Antibody variants against Cas2 from Desulfobacterales

The chemical problem at this site on the CRISPR-associated endoribonuclease Cas2 is a helix that mixes exposed nonpolar side chains with charges of both signs. A binder has to cover the nonpolar patch without stranding the acids and lysines beside it. All structures and outcomes here are computed rather than measured, with each change judged by how a structure prediction model rates the interface.

Target sequence: MPRKNTYIISYDISKDRQRARAANTIKDYGIRVQKSVFECRVRPNAFLELMAKLEKIIDPKTDSVLGYLVCEACFKRKQAIGQNTVLEEEDFFVI

Starting antibody Fv: VH: QVQLQQSGADLVRPGASVKLSCTASGFNVKNNFVHWVKQRPEQGLEWIGRIEAGAGEVKYAPKFQDKATLTADTSSNTAYLQLSSLTSEDTAVYYCGRGIMIDSWGQGTTLTVSS VL: DIVMTQSQKLMSTSVGDRVSITCKASQIDDSYVAWYQQKPGQSPKPLIYLDSDRNTGVPDRFTGSGSGTDFTLTINNVQSDDLADYFCLQVSLSTSTFGAGTKLELK

Predicted complex (target, then binder):
């Protein structure tokens, strides 16, 4: 059974419609922690699936999506200031 | 619209090296996977590898690890496949493709290795 | 290394038939399968991605299915325009592998 990894997904999407579709898609894989930033704790194949879906949604000329694999020890040392949401250590179901 | 324009056909001698190009429009090679695929005459498709230029990552199929070198020039939005120590086995059409699941393909470049 | 086996190299069919082209992975892997159509002298055309999702412009008579190691491209109501070579591709975050291909021809 492949282990879950922590991924940080960040996007810069120009058009409101595509941006809403991207956010709604990512919500099936993780938690929004800022307007355009999600924390996703998923298996590697679910991350591949998510990135492939986002690739179909965005305008590749003007938009971008970044996915960062974060080591577990590095993630535990996250610092948060202000109004923030912290990713819970709960399993996420891939839809 | 996403397009991939490949360099023209090439005829080279055995033992030489060649560098094939794939120029992208409608997306930036910096932020997208670009794949290379080989097809010998009347044969199937062979995955050579992929490059993610912005991350500085290249992956190769084991068969091609000592044959192929993938690079990109983000300023010209162009990906490259370099093939070394050419033999007749390298005679093929070479395709580039874009995306995680390869959703767009170039027109192919025919490489002929002949004395 | 994953090997993708398309056990039927050549399949004969008639217009209007249902055809199933299979692709078997050598082991269960954390990956996805794509399917491509190729006609002589042309670049491959994407049909299916993420095992079962149709690419833009692909008629709904093409369906992808499967899980684990067994994957299938099904063509319902075969048309003469569907006579081509068909390739599966296994895609992962590391490497990718094509099957050897299945040629679909008219009886």
């Amino acid at each position: 059974m492949p282990r879950k990894n922590t991924y940080i997904i960040s996007y810069d999407i120009s058009k409101d419609r595509q941006r809403a579709r991207a956010a709604n898609t990512i919500k099936d894989y993780g938690i929004r922690v800022q307007k355009s930033v999600f924390e996703c704790r998923v298996r590697p194949n679910a991350f591949l699936e998510l990135m492939a879906k986002l690739e179909k949604i965005i305008d590749p000329k003007t938009d971008s999506v970044l996915g960062y694999l974060v080591c577990e020890a590095c993630f535990k040392r996250k610092q948060a200031i202000g109004q923030n949401t912290v990713l819970e250590e709960e399993d996420f179901f891939v839809i | 619209q996403v397009q991939l324009q490949q360099s023209g056909a090439d005829l080279v001698r055995p033992g030489a090296s060649v560098k094939l190009s794939c120029t992208a429009s409608g997306f930036n090679v910096k932020n997208n996977f670009v794949h290379w695929v080989k097809q010998r005459p009347e044969q199937g498709l062979e995955w050579i590898g992929r490059i993610e230029a912005g991350a500085g990552e290249v992956k190769y199929a084991p068969k091609f690890q000592d044959k192929a070198t993938l690079t990109a020039d983000t300023s010209s939005n162009t990906a490259y496949l370099q093939l070394s120590s050419l033999t007749s086995e390298d005679t093929a059409v070479y395709y580039c493709g874009r995306g995680i699941m390869i959703d767009s393909w170039g027109q192919g470049t025919t490489l002929t290795v002949s004395s | 290394d994953i090997v993708m086996t398309q056990s039927q190299k050549l399949m004969s069919t008639s217009v209007g038939d249902r055809v199933s082209i299979t692709c078997k992975a050598s082991q269960i892997d954390d990956s996805y399968v794509a399917w491509y159509q190729q006609k002589p002298g042309q670049s491959p055309k994407p049909l299916i991605y993420l095992d079962s999702d149709r690419n833009t412009g692909v008629p709904d008579r093409f369906t992808g299915s499967g899980s684990g190691t067994d994957f299938t491209l099904t063509i319902n109501n075969v048309q003469s325009d569907d006579l081509a070579d068909y390739f599966c591709l296994q895609v992962s975050l590391s490497t990718s592998t094509f099957g050897a291909g299945t040629k679909l021809e008219l009886k």

Numbering is sequential along each chain and follows no antibody scheme. Binder residues carry VH or VL, and unprefixed residues belong to the target.

In the starting model, VH I100 of CDR-H3 lies across L48, M51, A52 and E55. The VL loops cover the stretch from R43 to A52, and CDR-H1 reaches P60 and K61. Each variant is made from the best design so far and compared with it.

Variant 1. VH I100W replaces the central isoleucine, and VL L50I changes a CDR-L2 leucine resting against E49 and A52. The pair is predicted to bind far worse, and the model cannot place the antibody reliably. Tryptophan may be too bulky here, though the effects cannot be separated.

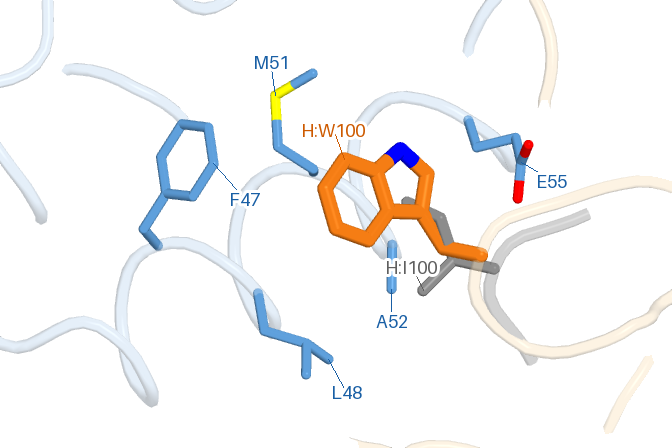
VH I100W near target L48, M51, A52 and E55, with the old side chain gray, the new one orange and target residues blue. Throughout, dashed lines are the polar contacts of just the one model drawn; the text goes by what most predictions agree on, which may be fewer bonds.

Variant 2. VH I100L alters the same central contact, VH M101H replaces a methionine grazing A52 and E55, and VL L93D replaces a CDR-L3 leucine against P44 and L48. The set is computed to be highly unfavorable, with no dependable binding geometry. Burying aspartate against nonpolar residues is one plausible cost.

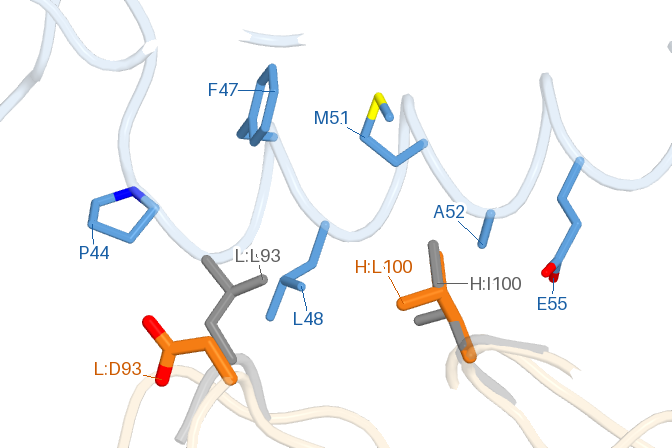
VH I100L and VL L93D near target P44, F47, L48 and M51.

Variant 3. VL Y32H replaces a CDR-L1 tyrosine that touches N45 and L48 and hydrogen-bonds to E49. VL N55Q lengthens a hydrogen-bond partner of K56, and VH A55V lies outside the interface. This variant is predicted to bind better and becomes the best design so far. VL H32 keeps the same neighbors but bonds to the N45 backbone, while VL Q55 still bonds to K56. The smaller ring may fit the helix more closely, although no substitution is tested alone.

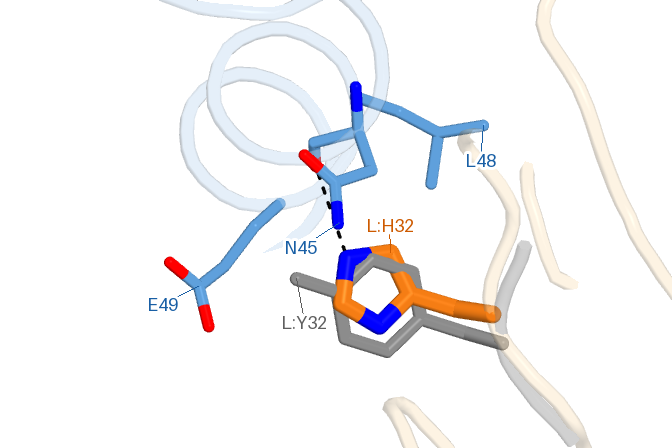
VL Y32H beside target N45, L48 and E49.

Variant 4. VH I100H changes the contact with L48, M51 and E55, VL H32S removes the ring at N45, and VL V91F enlarges a valine just reaching L48. By the model, this variant is much less likely to bind, and its position is uncertain. Lost packing, added polarity and crowding around L48 could all contribute.

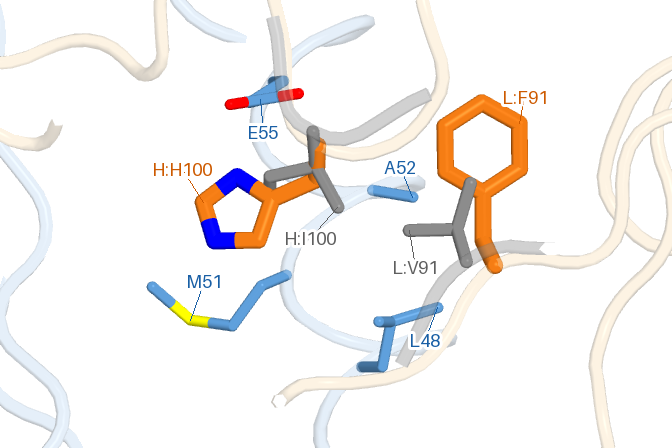
VH I100H and VL V91F near target L48, M51, A52 and E55.

Variant 5. VH M101F replaces a methionine that only brushes A52, while VH E57T changes a CDR-H2 residue with no lasting target contact. The pair is superior by the score, and both are carried forward. VH F101 sits against L48 and A52, and VH N32 gains a hydrogen bond to the P60 backbone, though VH I100 loses L48. The rigid ring probably covers the nonpolar patch better, but VH E57T may share the credit.

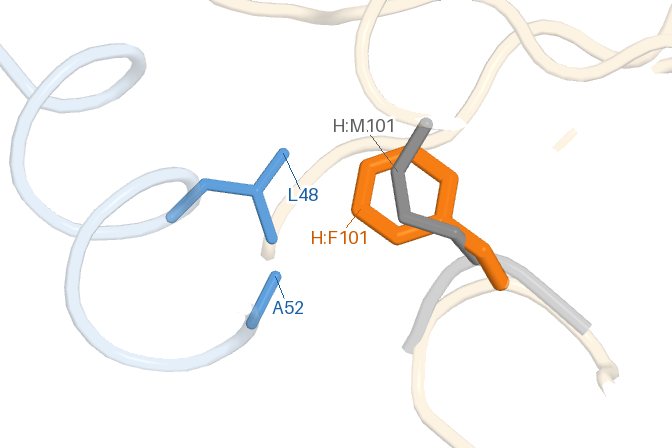
VH M101F beside target L48 and A52.

Variant 6. VH F27P and VL D30P put prolines into loops touching P60 and the P2/P44 pair, respectively. VH G99R enlarges a glycine near E55, and VL Y49G removes a framework ring lying against K56. Together they are expected to hurt severely, and no trustworthy complex emerges. Proline may distort the loops, while glycine offers K56 no cover.

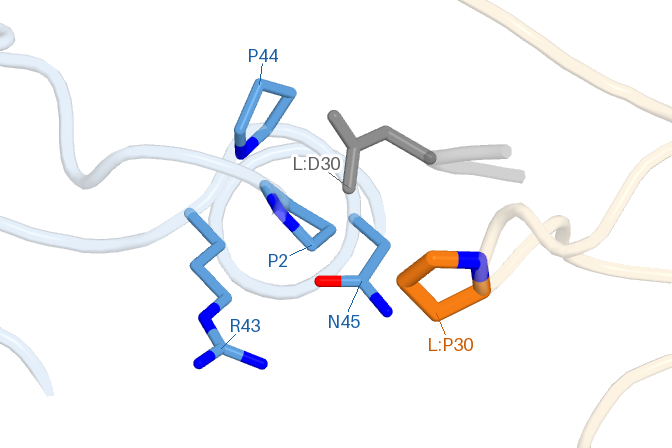
VL D30P near target P2, R43, P44 and N45, with the variant overlaid on the earlier design's pose.

Variant 7. VH G26E and VH G99D add acids at glycines that skim P60/K61 and E55, respectively. VH F101L changes the ring on L48 and A52, and VL L50T shortens the contact with E49 and A52. Predicted binding is far worse, and the docking is unresolved. Repulsion from E55 and thinner cover over A52 are possible causes.

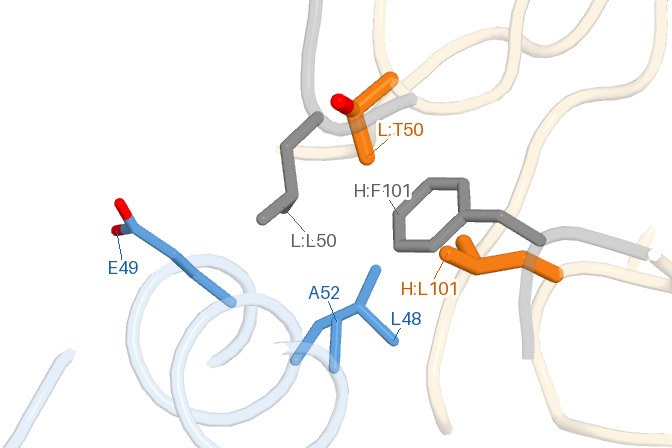
VL L50T and VH F101L near target L48, E49 and A52.

Variant 8. VH D103N neutralizes an aspartate that forms a salt bridge with K56 but sits close to E55. VH I100L changes the contact with M51 and E55, while VH G26R and VL S92A alter glancing contacts with P60/K61 and L48, respectively. The variant is inferior by the score. VH L100 covers L48, M51 and A52 and keeps the backbone hydrogen bond to E55, but VH N103 hardly reaches either charge. The salt bridge may be worth more than relief from repulsion.

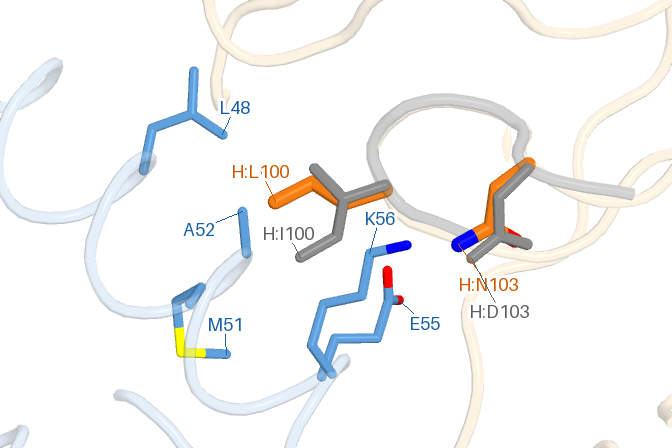
VH I100L and VH D103N near target L48, M51, A52, E55 and K56.

Variant 9. Tyrosines enter through VH N28Y, at a residue bonded to the P60 and K61 backbone, VL D30Y, against P2 and P44, and VL L50Y, against E49 and A52. This is computed to be very unfavorable, and the model settles on no convincing arrangement. These positions may lack room for rings.

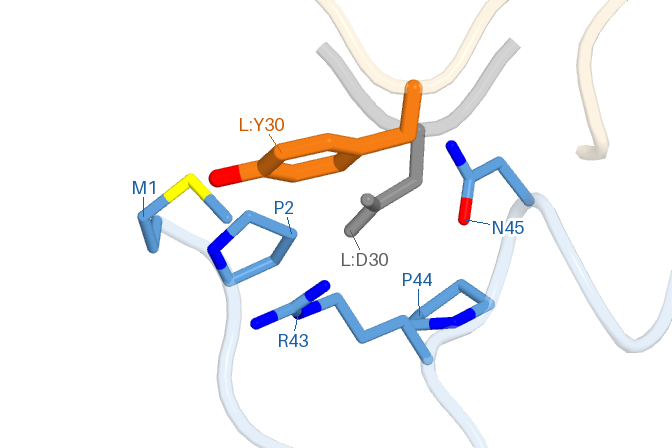
VL D30Y near target P2, R43, P44 and N45.

Variant 10. VH F27L changes the ring on P60, and VH N32D replaces a hydrogen-bond partner of the P60 backbone. VH R98N and VH G99K shift a positive charge from a residue against E55 to one that just grazes it. The model makes this variant less likely to bind. VH L27 keeps P60, and VH K99 takes over the E55 contact that VH N98 loses. VH D32, however, brings negative charge close to E55, a plausible penalty.

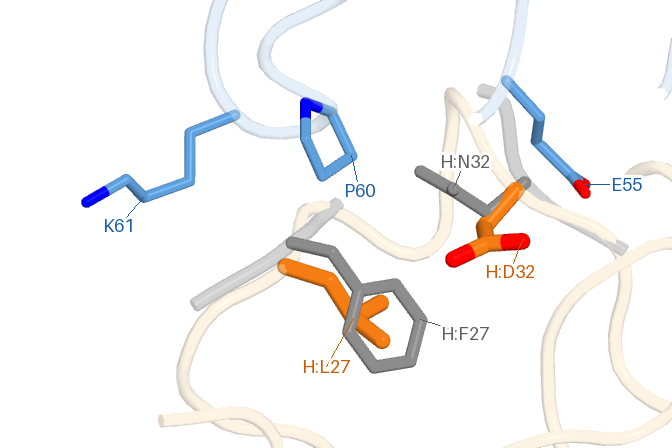
VH F27L and VH N32D near target E55, P60 and K61.

Variant 11. VH I100R charges the position against M51 and E55, VL D30Y changes the contact with P2 and P44, and VL S92Y enlarges a serine at the edge of L48. The combination is predicted to bind much worse and yields no reliable placement. Even with E55 nearby, arginine may suit this largely nonpolar spot poorly.

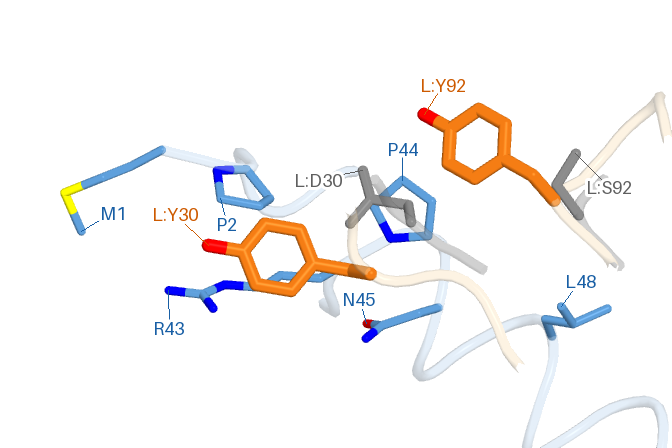
VL D30Y and VL S92Y near target P2, P44, N45 and L48, with the variant overlaid on the earlier design's pose.

Variant 12. VL D30E lengthens the acid at P2 and P44, and VL S31V replaces a serine brushing N45 and L48. VL Y49F removes a hydroxyl from the ring on K56, and VL L50G strips the side chain from E49 and A52. The result is far inferior by the score. VL F49 keeps K56 and VL E30 makes a backbone hydrogen bond with N45, but VL G50 scarcely reaches E49, and both VH F101 and VL H32 lose L48. The missing leucine may let the interface shift.

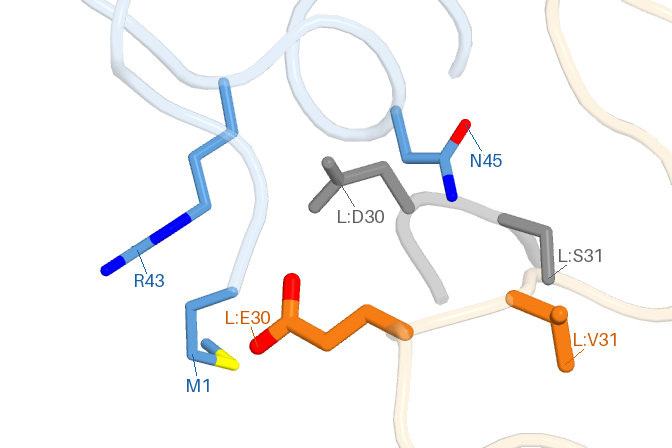
VL D30E and VL S31V near target M1, R43 and N45, with the old binder overlaid on the new pose.

Variant 13. VL D30S shortens the residue at P2 and P44, while VL L50I and VL L93I change leucines touching E49/A52 and L48, respectively. These substitutions are expected to hurt. VL S30 only skims N45, VL I50 trades A52 for K53, and VL I93 moves to P44 and N45. VH F101 and VL H32 again lose L48, although VH I100 regains it. Branching nearer the backbone may spoil the fit that the leucines provide.

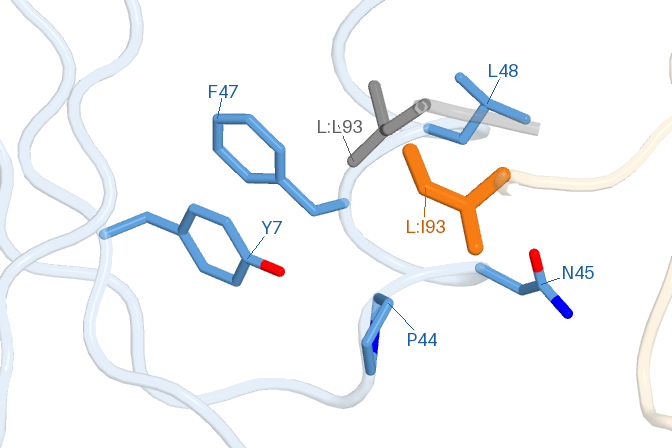
VL L93I near target Y7, P44, N45, F47 and L48.

Variant 14. VH N32S replaces the asparagine bonded to the P60 backbone, and VH R98Y replaces the arginine against E55. VH G56N and VL S94E change positions with no persistent target contact. This variant is more likely to bind, by the model, and all four are carried forward. VH S32 loses the hydrogen bond, VH Y98 touches E55 and P60 only lightly, and VH I100 gains A52. These contacts do not readily explain the improvement.

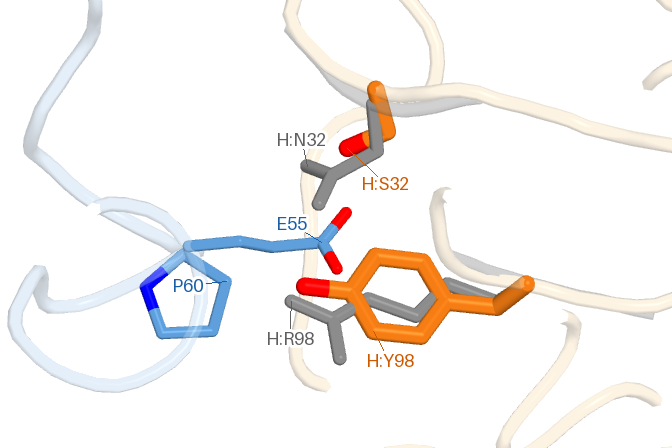
VH R98Y and VH N32S near target E55 and P60.

Variant 15. VH I100V and VH F101S shrink the pair covering L48, M51, A52 and E55, while VL L93F enlarges a leucine now nestled against Y7, P44, F47 and L48. The set is computed to be strongly unfavorable. VH V100 stays on the helix, but VH S101 loses contact, and VL F93 keeps only P44 while making a backbone hydrogen bond with N45. Lost nonpolar packing is the likely cost.

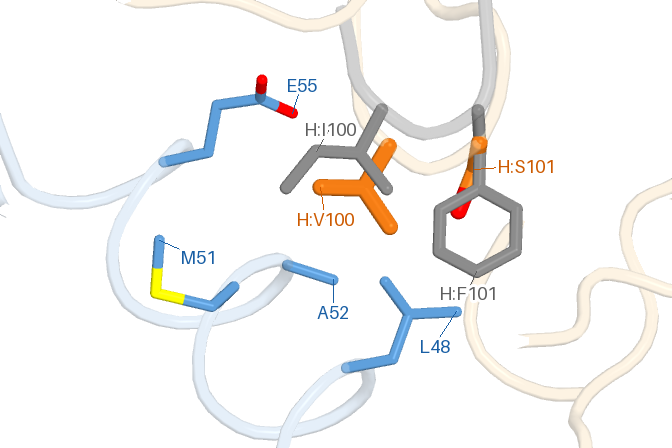
VH I100V and VH F101S near target L48, M51, A52 and E55.

Variant 16. VH F27Y adds a hydroxyl to the ring on P60, and VL Y49T and VL L50T shorten the residues against K56 and E49/A52, respectively. The variant is predicted to bind far worse. VH Y27 keeps P60, but VL T49 hardly reaches K56, VL T50 loses A52, and the salt bridge from VH D103 to K56 disappears. Threonine appears too short at one or both positions.

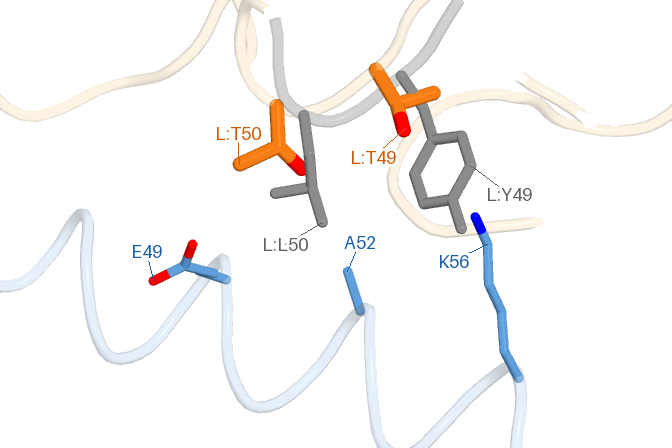
VL L50T and VL Y49T near target E49, A52 and K56.

Variant 14 is the best design overall, combining the substitutions of variants 3, 5 and 14. It is predicted to bind far better than the start, and its interface is modelled with confidence.

Final design: VH: QVQLQQSGADLVRPGASVKLSCTASGFNVKNSFVHWVKQRPEQGLEWIGRIEAGVNTVKYAPKFQDKATLTADTSSNTAYLQLSSLTSEDTAVYYCGYGIFIDSWGQGTTLTVSS VL: DIVMTQSQKLMSTSVGDRVSITCKASQIDDSHVAWYQQKPGQSPKPLIYLDSDRQTGVPDRFTGSGSGTDFTLTINNVQSDDLADYFCLQVSLETSTFGAGTKLELK

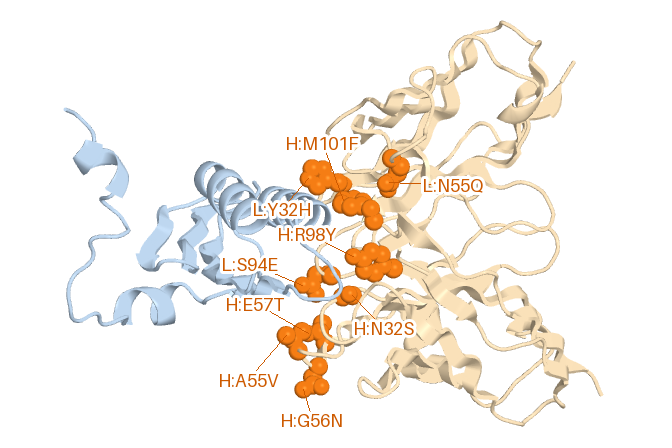
The final complex, with the target pale blue, the binder pale orange and side chains that differ from the start as orange spheres.

The predictions favor close nonpolar cover of L48, M51 and A52, supplied by isoleucine at VH 100, phenylalanine at VH 101 and leucines at VL 50 and VL 93, the last also reaching Y7, P44 and F47. Around that core, they favor histidine at VL 32 for the N45 backbone and aspartate at VL 30 beside P44. K56 is best served in these models by a ring at VL 49, a hydrogen bond from VL Q55 and a salt bridge from VH D103, while VH F27 and VH N28 hold P60.

They disfavor charged, polar or oversized replacements in the core, shortening the side chains over A52 and K56, and adding acids near E55. Every variant changes several residues, so these preferences are inferred from combinations, and no single substitution's contribution is established.